The target is a YCII-related domain-containing protein from Corynebacterium, possibly a single domain of it: METYSVDYDWAWGTKRPGDPVTLRAHFTFSDAATARRAVASFFDALPERGGVHGSGGWSAHEVTGSATPTTRVIDFMAGGEDVADAIAYATEDAAAHFSRFDATVRWEQLPH

The starting binder is an antibody Fv: VH: QVQLVQSGAEVKKPGSSVKVSCKASGGNFSNSYGHWVRQAPGQGLEWMGIIFIIYDLAYYNQRFKGRVTITADESTSTAYMELSSLRSEDTAVYYCARRPSLRYDPTYRPVWGQGTLVTVSS VL: DIVMTQTPLSLSVTPGQPASISCRSSQSLYSIFVPRALHWYLQKPGQSPQLLIYEASNRDSGVPDRFSGSGSGTDFTLKISRVEAEDVGVYYCMQHLHLPDTFGQGTKLEIK

A model of the two together, with the target as the first chain:
């Protein structure tokens, strides 16, 4: 799986460095059953507090209404001074997980 | 145990530049943030800028825009701050501070240098 | 920029008496990504600033338990339950949620 190369100008932003950012991942799987299993196991392994899944400076959620049976969409969010570091960590964690399911990914930096 | 040792005091003339060094021993120099903070005599602390050392990515307080450059040399474990176009109000003690990146130590643990007095006088 | 406002700017305290220092931020320092991005430093005369309290309420290693921090959102408090002579110096609050990092003006503590 291709890893995300952090765009530090985007992550730190020019107006309010440290404001929350969202990195959208479009994961494509060979079949719907693999997609369901991969996404479910990803979130099952994440800590959850108050309905928010996340770890070490970042959080994640699945985007409803954007998925197909074989394409699943996950938003990774981070903020604060460490935002770029947190995005890097989140994308490495996701890549390690989803490569076990032979997924491909397209990364999309959402505007601030 | 991380220690930061800064270069010695300097006396400068208005319009010149100063470059203060901050040598680290211990810890992971590359995977850390380097901060610079100054304190004019009798005044509070003023944050100048940050560098994420491994990526050589710096952000400067807009109050110093165009006058501050922050760099790091991984081969010598040394960070630098250069302030140009000096004026008398730039007379201050300049501190470096360093903390690990989130990936290597999620606990907020800054270490400070001893400070470098820069005196700007005609 | 987030403005940090400390009150009072100076304190003169009889040894053994309590002290309380307030820090107010111009914006909320709440973030699910960087919990309690508010720290307290003590600068003793002639010394570099030293971390005292991190993440609003956690004492740094070696800090006496007479020091305590509390608060959230925009309002934070540092308390010293019984002031000692060694507590003399200038206390600063600092936020690192958004760049630039910003300090309060400082509160000078003196012994009466």
């Amino acid at each position: 799986m291709e890893t995300y190369s952090v765009d530090y100008d985007w992550a730190w932003g020019t107006k309010r460095p440290g404001d929350p950012v969202t990195l959208r991942a479009h994961f494509t799987f060979s079949d719907a059953a693999t997609a369901r299993r991969a996404v479910a196991s990803f979130f099952d392994a994440l800590p959850e507090r108050g309905g928010v899944h996340g770890s070490g400076g970042w959080s994640a959620h699945e985007v409803t209404g954007s998925a197909t049976p074989t394409t699943r969409v996950i938003d990774f969010m981070a903020g604060g001074e460490d935002v770029a570091d947190a995005i890097a960590y989140a994308t490495e964690d996701a890549a390690a997980h989803f490569s076990r399911f032979d997924a491909t990914v397209r990364w999309e930096q959402l505007p601030h | 145990q991380v220690q930061l040792v800064q270069s010695g005091a300097e006396v400068k003339k208005p319009g010149s530049s100063v470059k203060v060094s901050c040598k680290a021993s211990g810890g992971n120099f590359s995977n850390s943030y380097g901060h610079w903070v100054r304190q004019a005599p009798g005044q509070g602390l003023e944050w100048m800028g940050i560098i994420f050392i491994i990526y050589d990515l710096a952000y400067y307080n807009q109050r110093f825009k165009g006058r501050v450059t922050i760099t790091a040399d991984e081969s010598t474990s040394t960070a630098y701050m250069e302030l140009s176009s000096l004026r008398s109000e730039d007379t201050a003690v300049y501190y470096c501070a360093r903390r690990p990146s989130l990936r290597y130590d999620p606990t907020y643990r800054p270490v400070w240098g001893q400070g470098t007095l820069v005196t700007v006088s005609s | 920029d987030i403005v940090m406002t400390q009150t009072p700017l100076s304190l003169s305290v009889t040894p053994g008496q309590p002290a309380s220092i307030s820090c107010r931020s111009s914006q909320s320092l709440y973030s699910i990504f960087v919990p309690r991005a508010l720290h307290w430093y003590l600068q003793k005369p002639g010394q570099s600033p030293q971390l005292l309290i991190y993440e609003a309420s956690n004492r740094d290693s070696g800090v006496p338990d007479r020091f305590s921090g509390s608060g959230s959102g925009t309002d934070f408090t540092l308390k010293i339950s019984r002031v000692e002579a060694e507590d003399v110096g200038v206390y600063y609050c600092m936020q690192h949620l958004h760049l630039p990092d910003t300090f309060g003006q400082g509160t000078k503590l003196e012994i009466k």

Binder residues are marked HC (heavy chain) or LC (light chain) and numbered sequentially along each chain; unmarked residues belong to the target. The site includes an acidic stretch running from loop residues E81 and D82 to helix residues D85, E92 and D93. Around it lie aromatic Y8, W12 and Y89, a strand surface at W58 and M77, and a loop from K15 to P20. All structures and outcomes here are computed rather than measured, so every effect on binding is a prediction.

## Round 1

Q: HC Y59 in CDR-H2 rests on W12 and P17, and LC I32 in CDR-L1 grazes V52 and S59. LC L99 in CDR-L3 contacts W12, P17 and E81, with a backbone hydrogen bond to P17. What do HC Y59W, LC I32Y and LC L99E do?

A: The variant scores far below the start. It cannot be placed reliably on the target, so its contacts are unknown. Repulsion between the new glutamate and E81 is one possible cause.

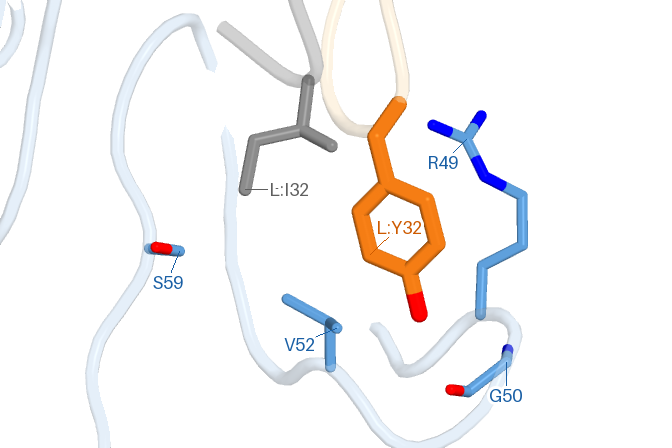
LC I32Y, overlaid on the earlier pose near R49, G50, V52 and S59, with the old side chain gray, the new one orange and target residues blue. In every panel, a dashed line is a polar contact in that particular model; the text goes by what most predictions agree on, which may be fewer bonds.

## Round 2

Q: HC H35 in CDR-H1 brushes E81, while HC L102 in CDR-H3 meets G56 and D82 and hydrogen-bonds to D85 through its backbone. LC F33 in CDR-L1 nestles among P20, W58, M77, A78 and G79. How do HC H35A, HC L102G and LC F33Y fare?

A: They rank far lower, and no dependable pose emerges. Glycine may loosen CDR-H3, or the added hydroxyl may suit a largely nonpolar patch poorly.

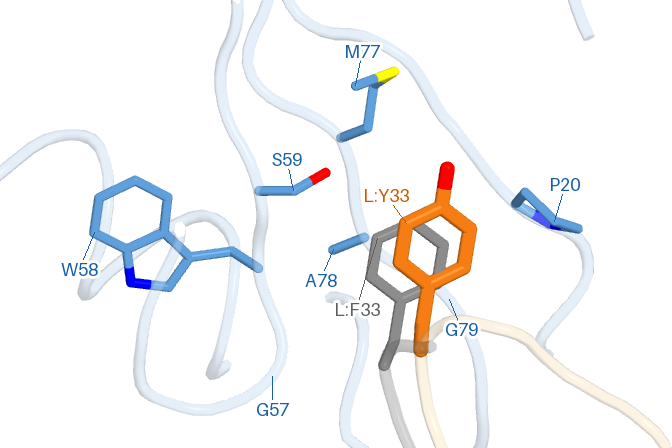
LC F33Y with P20, W58, M77, A78 and G79.

## Round 3

Q: HC Y33 in CDR-H1 lies against D82, and HC L57 in CDR-H2 against Y8 and W12. What follows from HC Y33P and HC L57A?

A: This pair scores above the start and is carried forward. The proline makes no lasting contact, and the alanine keeps only Y8. HC F52 gains D82, HC Y55 gains A88 and HC S101 hydrogen-bonds to Y89, although bonds to D85 and D19 disappear. Smaller side chains may let their neighbors settle more favorably.

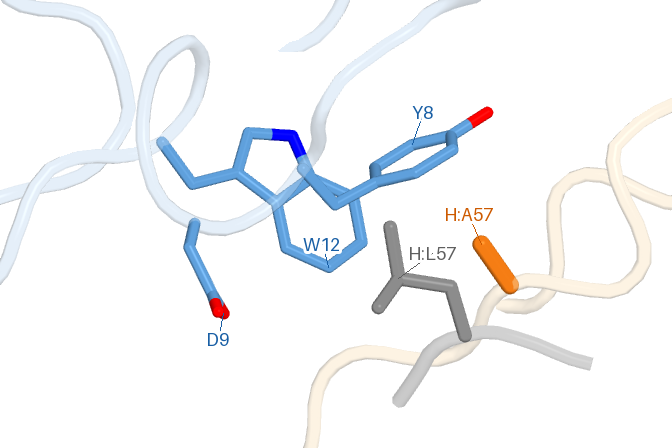
HC L57A beside Y8, D9 and W12.

## Round 4

Q: LC A56 in CDR-L2 has no consistent contact with the target. Does LC A56I matter?

A: It ranks higher and joins the best design so far. The isoleucine does not engage the target either, so the contacts leave this gain unexplained.

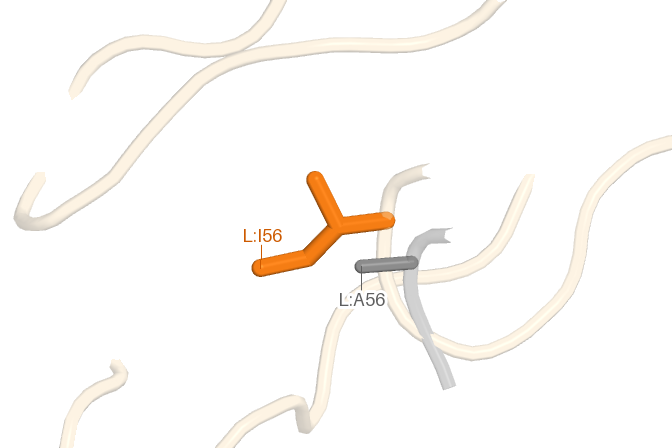
LC A56I, with no target residue near enough to draw.

## Round 5

Q: HC Y59 touches W12 and P17. HC R103 in CDR-H3 leans on Y89 and forms salt bridges with E92 and D93. What happens with HC Y59I and HC R103V?

A: The result scores below the best design so far. The isoleucine retains only W12, and the valine meets D85, A86 and Y89. Nonpolar contact probably makes a poor substitute for charge pairing on this acidic helix, though either swap could be responsible.

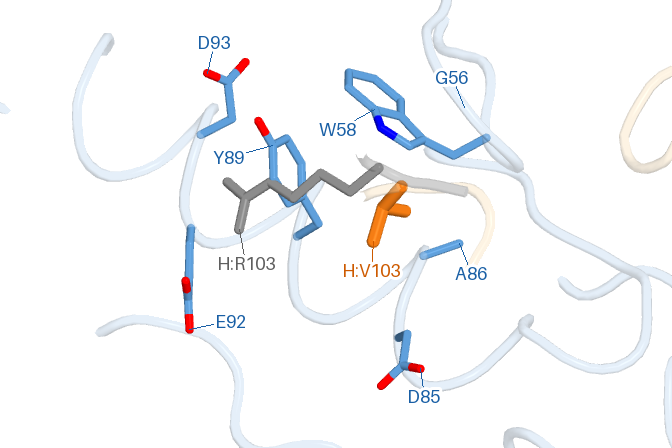
HC R103V with D85, A86, Y89, E92 and D93.

## Round 6

Q: HC F52 in CDR-H2 contacts W12, D82 and D85, while LC L99 touches P17 and E81 and bonds to the P17 backbone. Where do HC F52A and LC L99F place the design?

A: It ranks far lower. The alanine hardly reaches W12. The new phenylalanine contacts W12, P17 and E81 without the backbone bond, and HC Y55 loses Y89 and E92. Removing one ring may leave a gap, while adding the other may crowd CDR-L3.

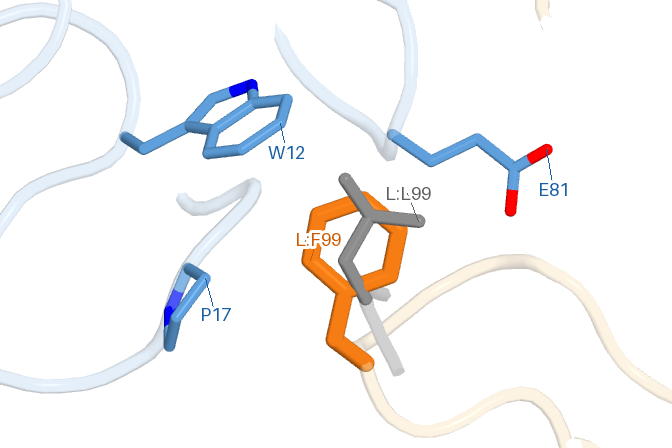
LC L99F among W12, P17 and E81.

## Round 7

Q: HC L102 sits against G57 and D82, HC R103 engages Y89, E92 and D93, and LC L97 in CDR-L3 shares a backbone hydrogen bond with E81. What comes of HC L102Y, HC R103Y and LC L97V?

A: Together they score far below the best design so far. HC Y102 touches G56 and bonds to D82 through its backbone, HC Y103 keeps only Y89, and LC V97 skims G80. The lost salt bridges plausibly contribute, as in round 5.

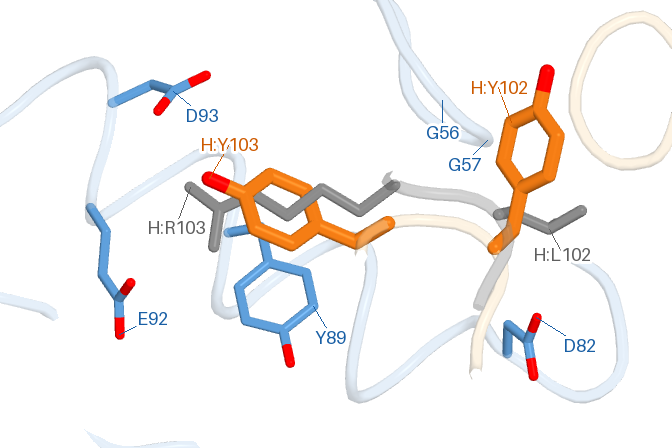
HC R103Y and HC L102Y near G56, D82, Y89, E92 and D93.

## Round 8

Q: LC H98 in CDR-L3 lies along R16, G18 and D19 and hydrogen-bonds to the P17 backbone. HC F52 still meets W12, D82 and D85, and LC L99 meets P17 and E81. How do HC F52I, LC H98D and LC L99F compare?

A: This variant ranks far lower. LC D98 forms a salt bridge with R16 and LC F99 touches P17 and E81, but HC I52 keeps only W12. The binder shifts, and HC Y55 loses D85, A88 and Y89. The two positions also changed in round 6 are the likelier causes.

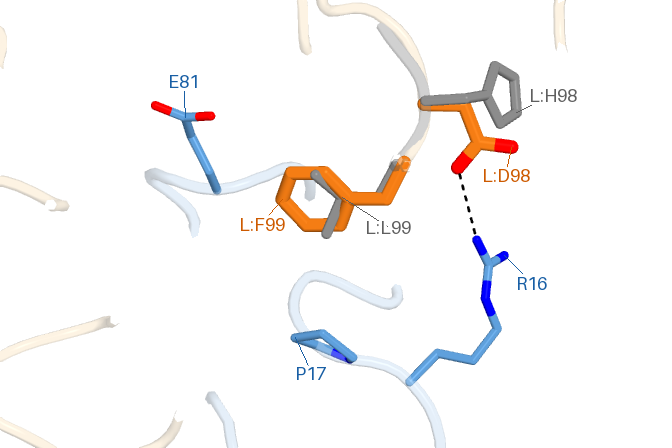
LC L99F and LC H98D near R16, P17 and E81, with the old binder overlaid on the new pose.

## Round 9

Q: HC N28 in CDR-H1 makes no regular contact, LC H96 in CDR-L3 rests on E81, and LC H98 lines R16 through D19. What is the effect of HC N28S, LC H96F and LC H98D?

A: The trio scores above the best design so far and is kept. HC S28 stays uninvolved, and LC F96 only grazes E81. LC D98 forms a salt bridge with K15, touches P17 and G80, and hydrogen-bonds to the G18 backbone. Aspartate seems suited to this loop's positive charge, though this round cannot apportion credit.

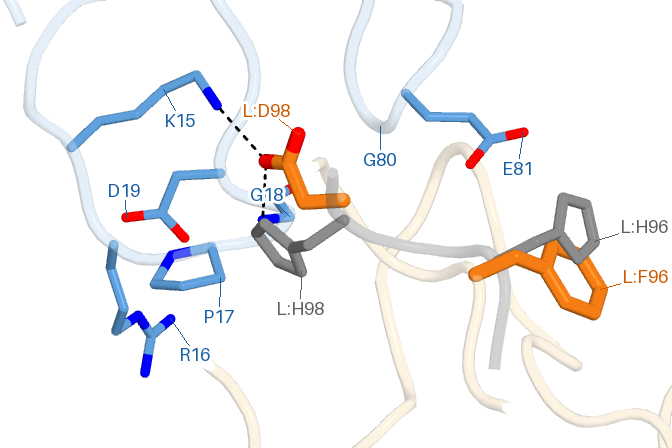
LC H98D and LC H96F with K15 through D19, G80 and E81.

## Round 10

Q: HC P110 in CDR-H3 has no stable target partner, LC F96 skims E81, and LC D98 pairs with K15. What do HC P110Y, LC F96H and LC D98H bring?

A: The design ranks lower. The tyrosine hydrogen-bonds to E81, which LC H96 just brushes, and LC H98 returns to R16 through D19. The new bond may not make up for the missing K15 salt bridge.

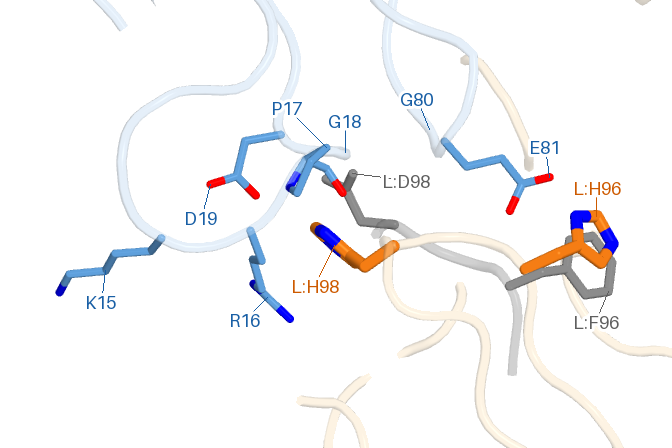
LC D98H and LC F96H beside K15 through D19, G80 and E81.

## Round 11

Q: Starting again with LC F96 near E81 and LC D98 on K15, what about LC F96H and LC D98H alone?

A: They also score below the best design so far. The histidines contact E81 and R16, G18 and D19, respectively, and the K15 salt bridge is gone. Because HC S28 remains, this comparison shows that the light-chain pair from round 9 contributes in its own right.

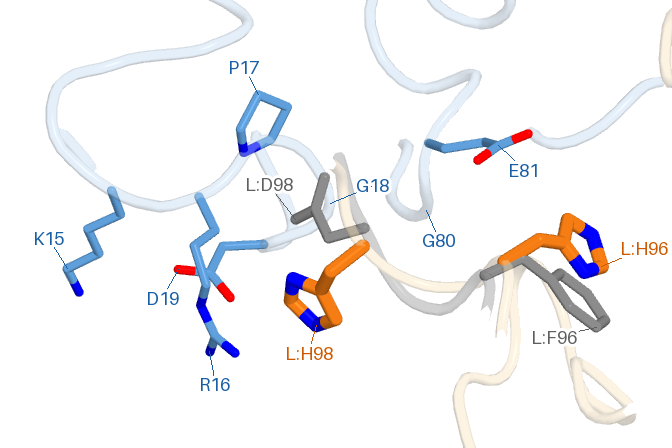
LC D98H and LC F96H with K15, R16, G18, D19 and E81.

## Round 12

Q: HC Y55 in CDR-H2 lies across D85, A88 and Y89 and hydrogen-bonds to E92. How does HC Y55S perform?

A: This single swap ranks far lower. Serine touches Y8 and hydrogen-bonds to D85, but gives up A88, Y89 and E92. The ring probably matters both for covering the helix and for carrying a hydroxyl out to E92.

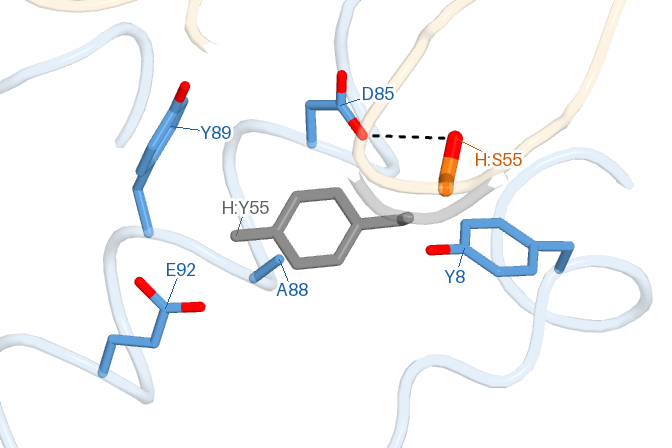
HC Y55S with Y8, D85, A88, Y89 and E92.

## Round 13

Q: LC L99 now rests on E81. What does LC L99K do there?

A: It scores far below the best design so far. Lysine forms a salt bridge with E81, yet the binder moves: HC F52 loses D82 and D85, and HC Y55 loses D85. Accommodating a long, charged side chain here appears to cost more than the ion pair returns.

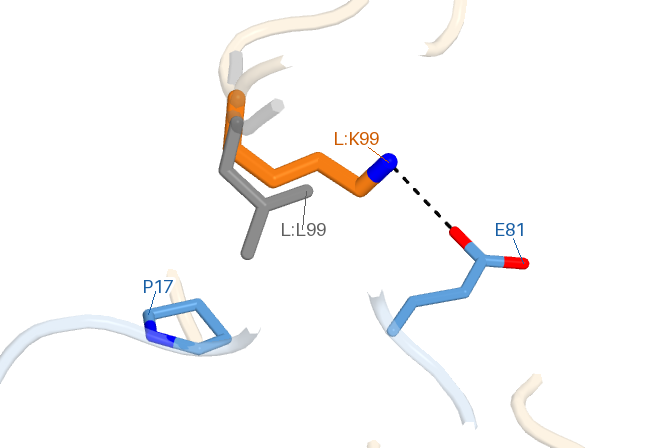
LC L99K near P17 and E81, with the old binder overlaid on the new pose.

## Round 14

Q: HC P110 lacks a regular contact, whereas LC D98 engages K15, P17, G18 and G80. With LC F96 retained, how do HC P110Y and LC D98H fare?

A: The pair ranks lower. Tyrosine again bonds to E81, and histidine lines R16 through D19 without the K15 salt bridge. Rounds 10, 11 and 14 all remove the aspartate, which suggests that it matters, although it is never changed alone.

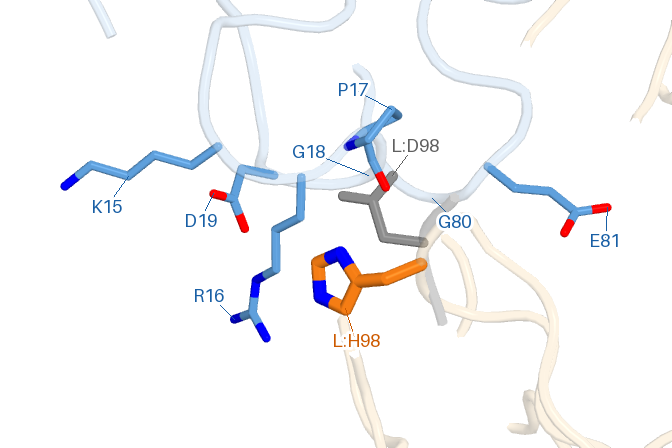
LC D98H beside K15 through D19, G80 and E81.

## Round 15

Q: HC L102 touches D82, LC L99 touches E81, and LC D101 in CDR-L3 holds its negative charge close to E81. What results from HC L102I, LC L99K and LC D101H?

A: The combination scores far below the best design so far. Isoleucine keeps D82, histidine hydrogen-bonds to E81, and lysine scarcely reaches E81. HC Y55 loses Y89 and E92. Given round 13, the lysine is the leading suspect and could mask any benefit from easing the repulsion.

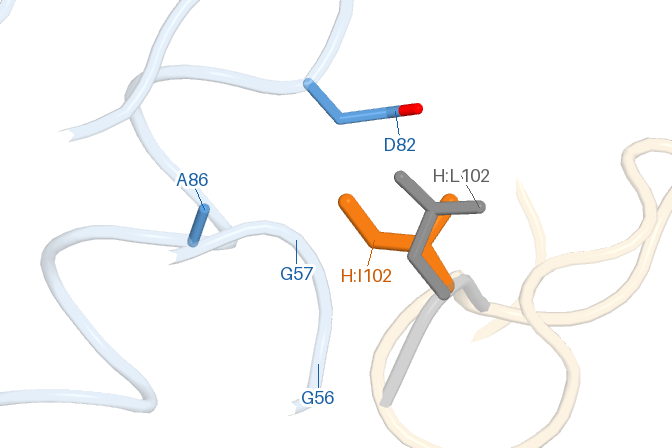
HC L102I with G56, G57, D82 and A86.

## The final design

The best design overall comes from round 9 and ranks far higher than the start. It carries HC N28S, HC Y33P, HC L57A, LC A56I, LC H96F and LC H98D, and its interface is predicted with confidence.

Its sequences are: VH: QVQLVQSGAEVKKPGSSVKVSCKASGGSFSNSPGHWVRQAPGQGLEWMGIIFIIYDAAYYNQRFKGRVTITADESTSTAYMELSSLRSEDTAVYYCARRPSLRYDPTYRPVWGQGTLVTVSS VL: DIVMTQTPLSLSVTPGQPASISCRSSQSLYSIFVPRALHWYLQKPGQSPQLLIYEISNRDSGVPDRFSGSGSGTDFTLKISRVEAEDVGVYYCMQFLDLPDTFGQGTKLEIK

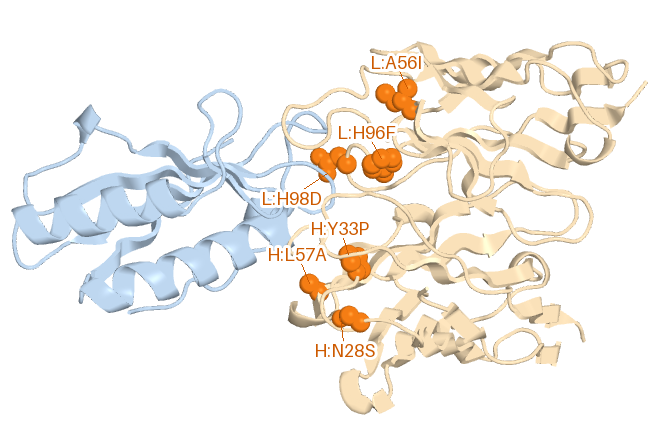
The final complex, with the target pale blue, the binder pale orange and side chains that differ from the start as orange spheres.

## What this target wants

The predictions favor aromatic rings at HC F52, against W12, D82 and D85, and especially at HC Y55, along the helix. Arginines complement the acidic stretch: HC R103 pairs with E92 and D93, and the untested HC R99 with E81 and D82. On the light chain, the favored design sets nonpolar LC F33 against P20, W58 and M77, keeps leucine at LC 99, and combines LC F96 with an acidic LC D98 facing K15. Smaller residues at HC 33 and HC 57 are favored as a pair, and isoleucine is preferred at LC 56.

The clearest swaps to avoid are HC Y55S and LC L99K. Shrinking HC F52, removing the charge of HC R103, or placing glutamate or phenylalanine at LC 99 also looks unfavorable, though each appears only alongside other swaps. For predicted binding, a new polar bond seems worth little if the heavy-chain rings lose their hold on the helix.